The target is a NUDIX hydrolase from Actinomycetes, or possibly one domain of it: MQQTEANHNPSSRYLGGAFAFLFDDKGRFLLLGERPDTRKYMWDLPGGTLTDEEPPVEALHREVFEETGLRLRLLSPLCWLKWDRHRSGAPILVAFYVAHVVAPDDVRLSEEHTEYRWVTMEEFEYERLAVSAEEEIVRECFALYRQCQCTDR

The starting design is a 69-residue minibinder: SSETNIEILERAIEEARRELSASSDKYETAIKVIERLLMVFYSYTPGDDSEELFDMLAEAVKEIKREAQ

Here is the predicted structure of the unmutated complex.
């Protein structure tokens, strides 16, 4: 029966997450779907929870490749940071990125997802996103993508 | 030793700003220094200072992104 204070437990750190809006060359981004065995169907962004001491960009590359077989190139150092509460109750810092996919035609899903969909920014319904990407985050990431396309650099 | 988390993060932010300012490759440097700041943040145990630490981190990241544009 141990009672540990959060400030004195070295293994009780913040959780980390890294997720991305992955764009193809047609301005569509990738959503991943789990098998629809519940009444509420939610889309995932590619990404996941950081492992111990893993930098978010390394975690993003690893998770995206594991989930989809895709390789990515960041369009920006970082789009958005969100402070949140994980379902476990632990605090979590979530990083959102915007990236291009190198070869968008060859998606190969892991067992975690049963379908995928390339969607335009206009047809996206942010309320159906499983990761806690609120409307403001979605708007800022879309704006960043559009900015990157306009500079042509 | 006796340095608070806020003081540690403040120093890390200042170091990141100096490194970015001195860099000829702002984009790649911004990626590197932002990652470093995130890793400093992840090293902390959550506590009473969590909201202030997050606000400091988020503001620093915004400034670094702006300078790298």
């Amino acid at each position: 029966m141990q009672q540990t204070e959060a400030n004195h437990n070295p293994s009780s750190r913040y959780l980390g997450g890294a997720f991305a809006f992955l764009f193809d060359d047609k301005g569509r981004f990738l959503l991943l779907g789990e098998r629809p065995d519940t009444r509420k169907y939610m889309w995932d962004l590619p990404g996941g929870t950081l492992t111990d001491e893993e930098p978010p960009v390394e975690a993003l590359h690893r998770e995206v490749f594991e989930e989809t077989g895709l390789r990515l190139r960041l369009l920006s150092p970082l789009c958005w940071l969100k402070w949140d509460r994980h379902r476990s109750g632990a605090p979590i810092l979530v990083a959102f990125y915007v990236a291009h996919v190198v070869a968008p035609d060859d998606v190969r899903l892991s067992e975690e997802h049963t379908e995928y969909r390339w969607v335009t920014m206009e047809e996206f319904e942010y309320e159906r996103l499983a990761v806690s990407a609120e409307e403001e985050i979605v708007r800022e990431c879309f704006a960043l993508y559009r900015q990157c396309q306009c500079t042509d650099r | 030793s006796s340095e608070t988390n806020i003081e540690i993060l403040e120093r890390a932010i200042e170091e990141a700003r100096r490194e970015l300012s001195a860099s000829s490759d702002k984009y790649e440097t911004a990626i590197k220094v932002i990652e470093r700041l995130l890793m400093v943040f992840y090293s902390y145990t959550p506590g009473d200072d969590s909201e202030e630490l997050f606000d400091m981190l988020a503001e620093a990241v915004k400034e670094i992104k702006r300078e790298a544009q």

The site spans the target's strand residues L81, W83 and L93, the start of a helix at P56 and V57, and loops carrying Y14 and L74 to L78. The binder meets it with its second and third helices and the loop between them. All structures and outcomes here are model predictions, and none has been checked by experiment.

Each mutant is compared with the template, the best design so far, which is initially the starting design.

## Mutant 1: S50G

We begin with S50G, and predicted binding holds steady. The binder's S50, in helix 3, hydrogen-bonds to the target's Y14 and rests against W83. Glycine has no side chain and only grazes them, so the serine's contacts look dispensable. The template stays as it is.

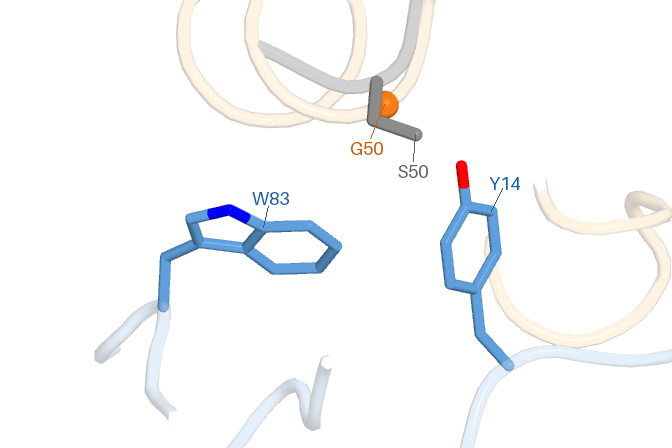
S50G beside the target's Y14 and W83, with the old side chain in gray, the new one in orange and target residues in blue. Only one of the repeated predictions is pictured each time, with dashes for its possible hydrogen bonds; a bond that most other predictions lack is treated as absent in the text.

## Mutant 2: P46E

A quick look at P46E suggests no real change in predicted binding. The loop proline lies against the target's R13, Y14 and P91. Glutamate keeps Y14 and P91, forms a salt bridge with R85 and makes backbone hydrogen bonds to S11 and S12. Hydrogen bonds elsewhere disappear, including one from the binder's Y42 to the target's L93 backbone. Gains and losses may cancel, and proline stays.

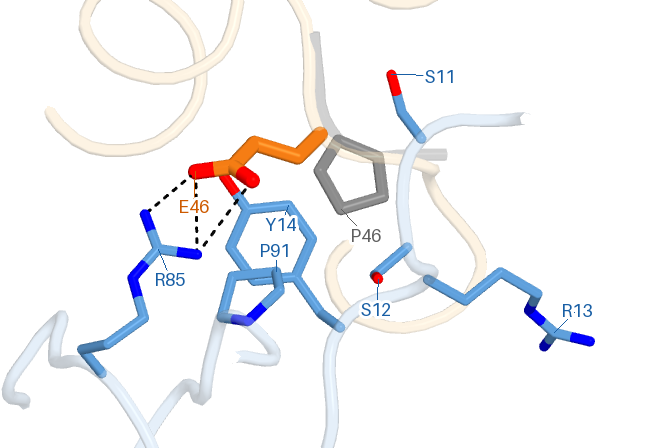
P46E with the target's S11, S12, R13, Y14, R85 and P91.

## Mutant 3: M39R, Y42F, T45D

Together, M39R, Y42F and T45D push predicted binding down. In helix 2, the binder's M39 lies along the target's E53, E54 and P55, whereas arginine reaches only P56 and forms no salt bridge. F42 stays near the target's G16, L50 and L93 but loses tyrosine's hydrogen bond. D45, in the loop, settles against the target's S12. The cost cannot be assigned to one replacement, and none is kept.

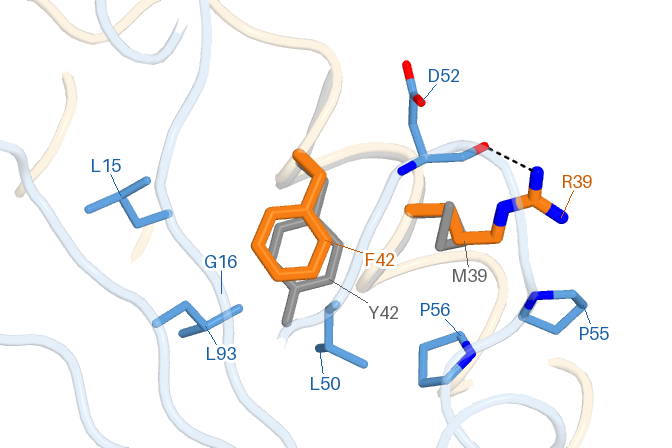
Y42F and M39R with the target's G16, L50, P55, P56 and L93.

## Mutant 4: I34M, L38N, V61K

The mutant with I34M, L38N and V61K is predicted to bind far more weakly, and has no reliable modelled position on the target. In the template, L38 touches the target's P56 and L81, V61 also meets L81, and I34 brushes P77 and L78. Putting an amide and a charge against this greasy surface is a plausible cause. All three are dropped.

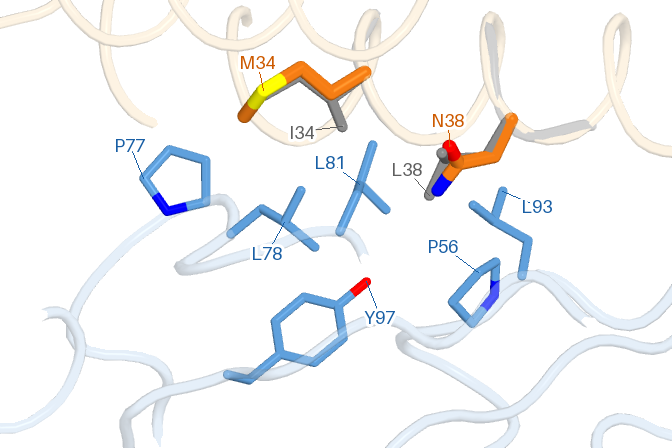
L38N and I34M, overlaid on the template's pose, with the target's P56, P77, L78 and L81.

## Mutant 5: E35R, F41M, Q69L

Next come E35R, F41M and Q69L, and predicted binding falls sharply. Again the complex is too uncertain to read. The binder's E35 normally hydrogen-bonds to the target's Y97 and V57 backbone, while F41 sits against Y14, W83 and L93. Q69 has no lasting contact. Reversing the charge at 35 and removing the ring at 41 are the likelier culprits. The template is unchanged.

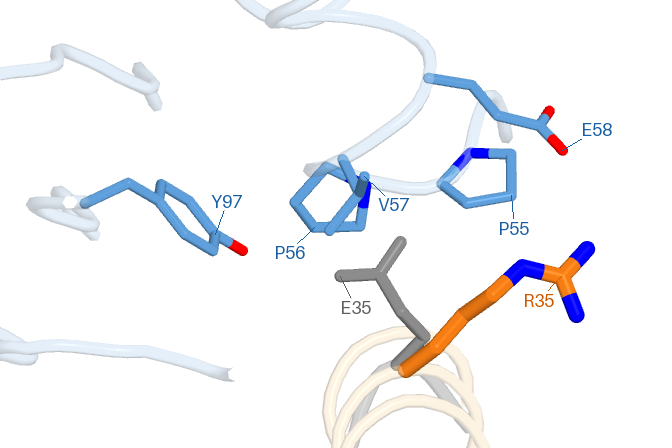
E35R with the target's P55, P56, V57, E58 and Y97.

## Mutant 6: F41Y, S43D, F54W

At a glance, F41Y, S43D and F54W hurt predicted binding badly. The binder's D43 gains a salt bridge with the target's R13, and W54 keeps phenylalanine's partners, L81, K82, W83 and L93. Y41 loses touch with the target's W83, and some hydrogen bonds go elsewhere. These modest shifts do not explain so large a drop, though the bigger side chains may fit poorly. None carries forward.

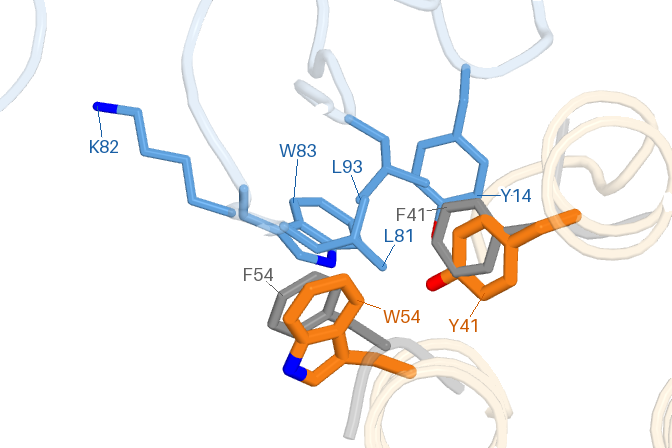
F54W and F41Y with the target's Y14, L81, K82, W83 and L93.

## Mutant 7: I31W, E35Q, F54V

In short, I31W, E35Q and F54V send predicted binding steeply downward. The binder's Q35 preserves the bond to the target's V57 backbone. W31 spreads from the target's P77 across L74 to S76, where the binder's Y27 loses contacts. V54 is much smaller than phenylalanine and lets go of the target's L81 and K82. Crowding at one end and a gap at the other could both contribute, and the mutant is set aside.

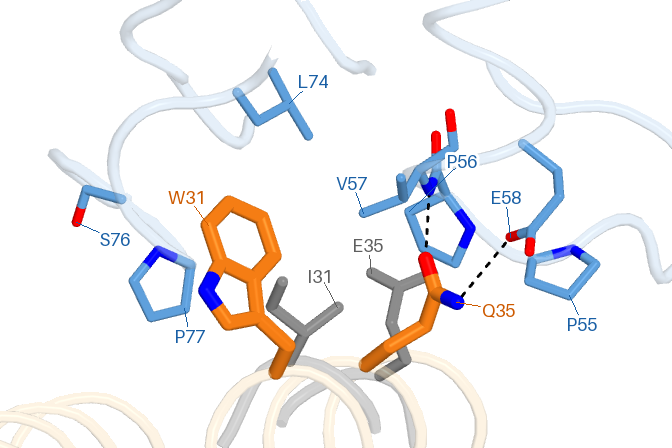
E35Q and I31W with the target's P55, P56, V57, E58, L74, S76 and P77.

## Mutant 8: Y27F

The Y27F mutant is classed as affinity-enhancing in the predictions. Tyrosine, in helix 2, hydrogen-bonds to the backbone of the target's L74 and S76. Phenylalanine gives up those bonds but lies along the whole stretch from L74 to P77, and the binder's I31 now reaches L74 too. A polar group must shed water to bind, so the hydroxyl may not have repaid that cost on this largely nonpolar loop. This mutant becomes the template.

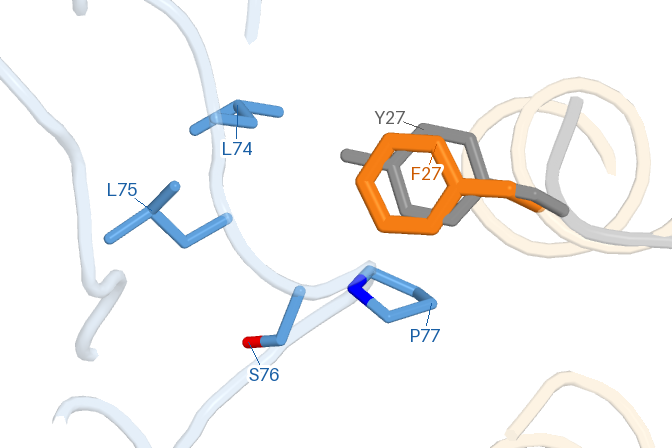
Y27F with the target's L74, L75, S76 and P77.

## Mutant 9: A30Q, I31Y, P46K

Now for A30Q, I31Y and P46K: predicted binding is much worse. The binder's Q30 still touches the target's P77, and Y31 adds a hydrogen bond to the S76 backbone, but the binder's F27 loses L75, S76 and P77. K46 trades the target's R13 and P91 for S11. As in mutant 7, a large ring at 31 coincides with lost contacts at 27, hinting that they compete for space. The template stands.

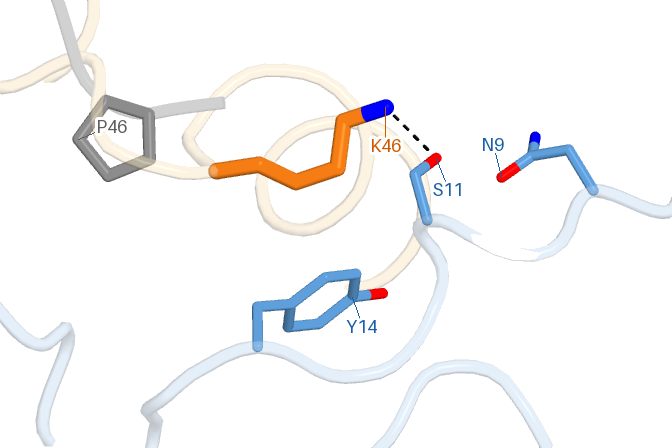
P46K with the target's N9, S11 and Y14, the old binder overlaid on the new pose.

## Mutant 10: E35I

A quick pass on E35I shows a large loss of predicted binding. Glutamate runs along the target's P55, P56 and V57 and hydrogen-bonds to the V57 backbone, while isoleucine keeps only a nonpolar contact with V57. Backbone NH groups at the start of a helix lack partners within it, so a side chain that accepts a hydrogen bond probably matters here. Glutamate stays.

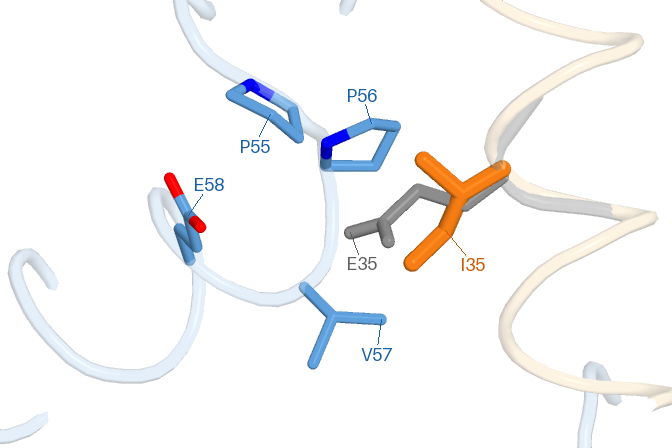
E35I with the target's P55, P56, V57 and E58.

## Mutant 11: Y44F, D48P, A58S

Basically, Y44F, D48P and A58S leave predicted binding where it was. The binder's loop residue 44 leans on the target's Y14 with or without its hydroxyl. Position 48 has no stable contact either way, and position 58, in helix 3, only skims the target's L81. These look like tolerant positions, and the template does not change.

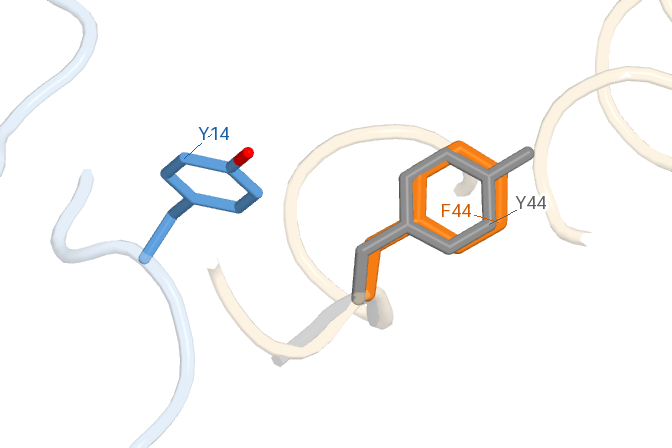
Y44F next to the target's Y14.

## Mutant 12: Y44F, S50G, A58S

Combining Y44F, S50G and A58S gives a mutant with better predicted affinity. F44 still leans on the target's Y14, and their backbones now share a hydrogen bond. G50 gives up serine's bond to Y14, S58 remains marginal, and the binder's Y42 regains its bond to the target's L93 backbone.

S50G was neutral on the starting design, and the other two were neutral alongside D48P, so no single replacement earns the credit. Perhaps glycine lets the neighbouring loop settle better. All three enter the template.

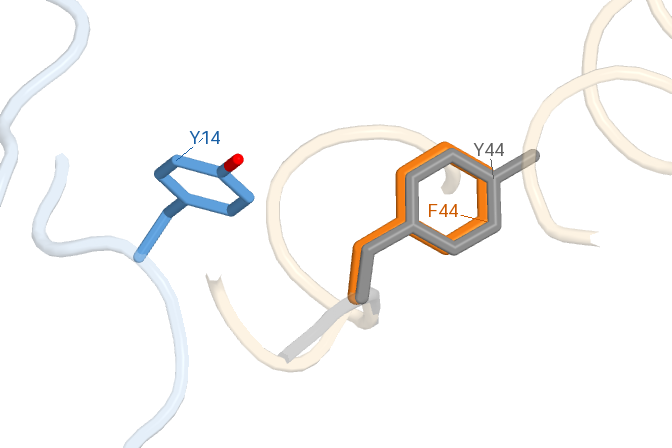
Y44F alongside the target's Y14.

## Mutant 13: I34N, E35Q, L38F

With I34N, E35Q and L38F, predicted binding holds. The binder's Q35 reproduces glutamate's contacts, including the bond to the target's V57 backbone, so a negative charge seems unnecessary. N34 loosens isoleucine's hold on the target's P77 and L78, while F38 extends beyond P56 and L81 to L50, L78, L93 and A95. The larger ring may make up for the loss at 34. With no net gain, the template stays.

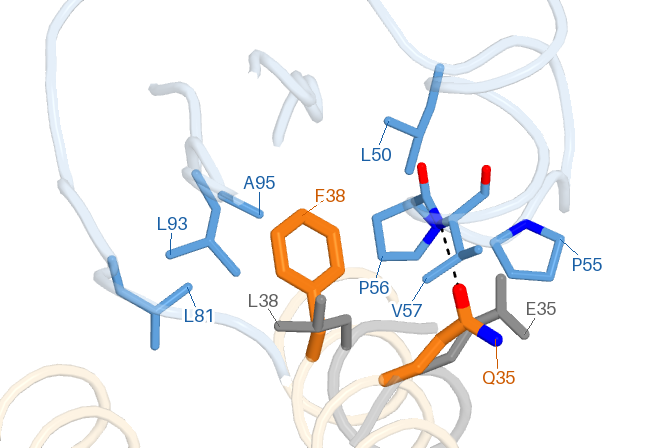
L38F and E35Q with the target's L50, P55, P56, V57, L81, L93 and A95.

## Mutant 14: E35F, Y42W, K65R

On a first look, E35F, Y42W and K65R weaken predicted binding greatly. The binder's F35 cannot hydrogen-bond to the target's V57. W42 swaps a bond to the target's L93 backbone for one to L15. In helix 3, K65 bonds to the backbone of the target's L78 and C79, but arginine keeps only C79. The loss at 35 echoes mutant 10, although the others may add to it. None is retained.

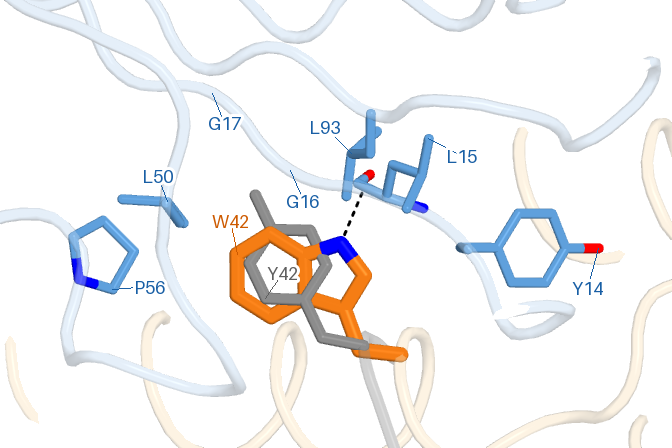
Y42W with the target's Y14, L15, G16, L50, P56 and L93.

## Mutant 15: S58E

Put simply, S58E moves predicted binding neither up nor down. Serine and glutamate both make only glancing contact with the target's L81. The binder's position 58 appears to sit at the rim, where a charge can stay in water. Serine remains.

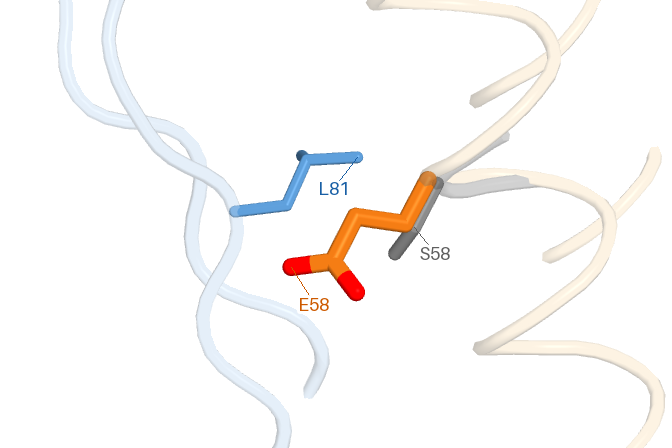
S58E near the target's L81.

## Mutant 16: F54R

The predictions class F54R as strongly affinity-reducing. The binder's F54 nestles among the target's L81, K82, W83 and L93, and arginine holds on to none of them. The binder's F44, P46 and L57 lose contacts as well. The ring probably anchors helix 3 on a hydrophobic patch that suits a charged group poorly. Phenylalanine stays.

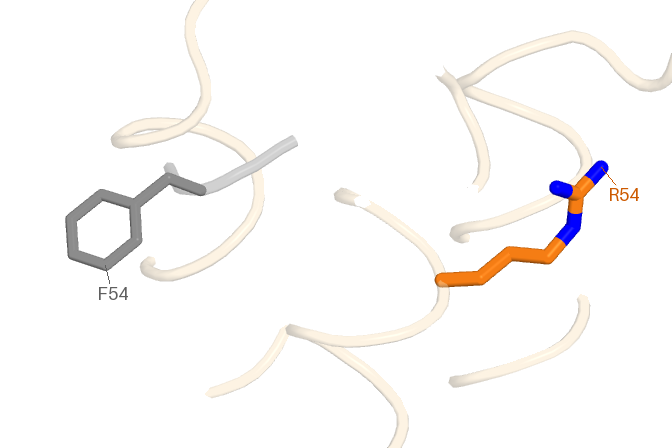
F54R, with the old binder overlaid on the new pose and no target residue near enough to draw.

## Mutant 17: E35F, Y42V, K65H

Here the replacements are E35F, Y42V and K65H, and predicted binding drops a long way. F35 again lacks the bond to the target's V57. V42 touches only the target's L93, leaving L15, G16 and L50, and H65 meets P77 without lysine's backbone bonds. All three positions lose hydrogen bonds at once, so the blame cannot be divided. The template is kept.

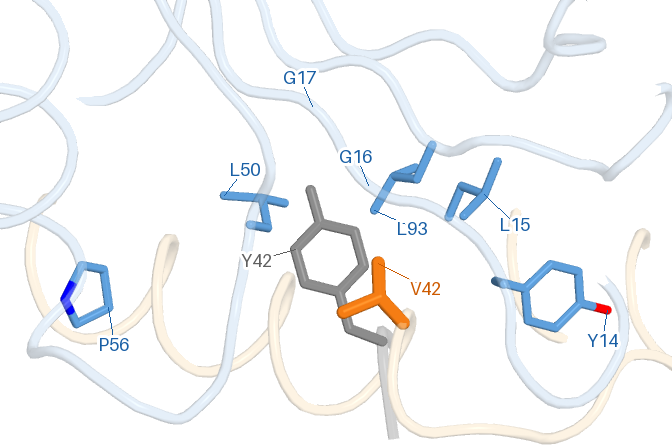
Y42V with the target's L15, G16, L50 and L93.

## Mutant 18: I34D

A quick check of I34D finds predicted binding far weaker, with no trustworthy placement of the binder. Isoleucine sits against the target's P77 and L78. Similarly sized asparagine was tolerated in mutant 13, albeit with other replacements, so burying a negative charge is the likely problem. Isoleucine stays.

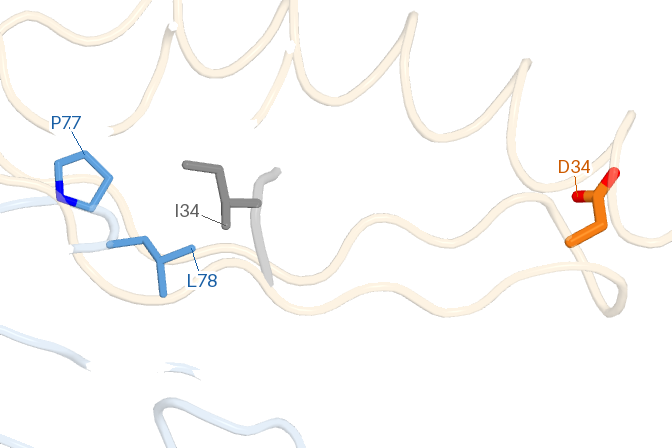
I34D, overlaid on the template's pose, with the target's P77 and L78.

## What this target wants

The best design is mutant 12, which carries Y27F, Y44F, S50G and A58S. It is predicted to bind better than the starting design, with a confidently modelled interface.

Its sequence is: SSETNIEILERAIEEARRELSASSDKFETAIKVIERLLMVFYSFTPGDDGEELFDMLSEAVKEIKREAQ

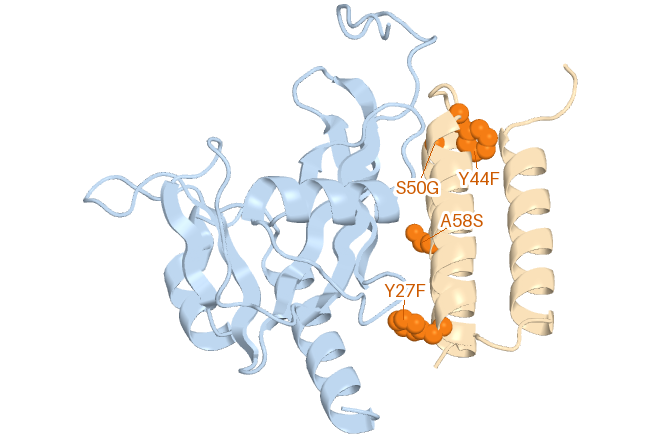
The final complex, with the target in pale blue, the binder in pale orange and side chains that differ from the start as orange spheres.

The predictions favor a mostly hydrophobic binder face with a few well-placed hydrogen bonds. Single replacements give the clearest guidance: phenylalanine at 27 for the target's L74 to P77 loop, phenylalanine at 54 for the patch around L81, W83 and L93, and an uncharged residue such as isoleucine at 34. Position 35 favors a hydrogen-bond acceptor for the target's V57 backbone, either glutamate or apparently glutamine.

Evidence from combined replacements is softer. It supports leucine or phenylalanine at the binder's position 38, and keeping I31, M39, F41, Y42, V61 and K65. F44 with G50 and S58 is favored as a set, while 48 and 58 seem permissive and 46 accepts glutamate.

The predictions argue against aspartate at 34, arginine at 54, nonpolar side chains at 35 and probably large rings at 31. Extra salt bridges or hydrogen bonds are no guarantee of better predicted binding, and seem to matter less than a snug nonpolar fit.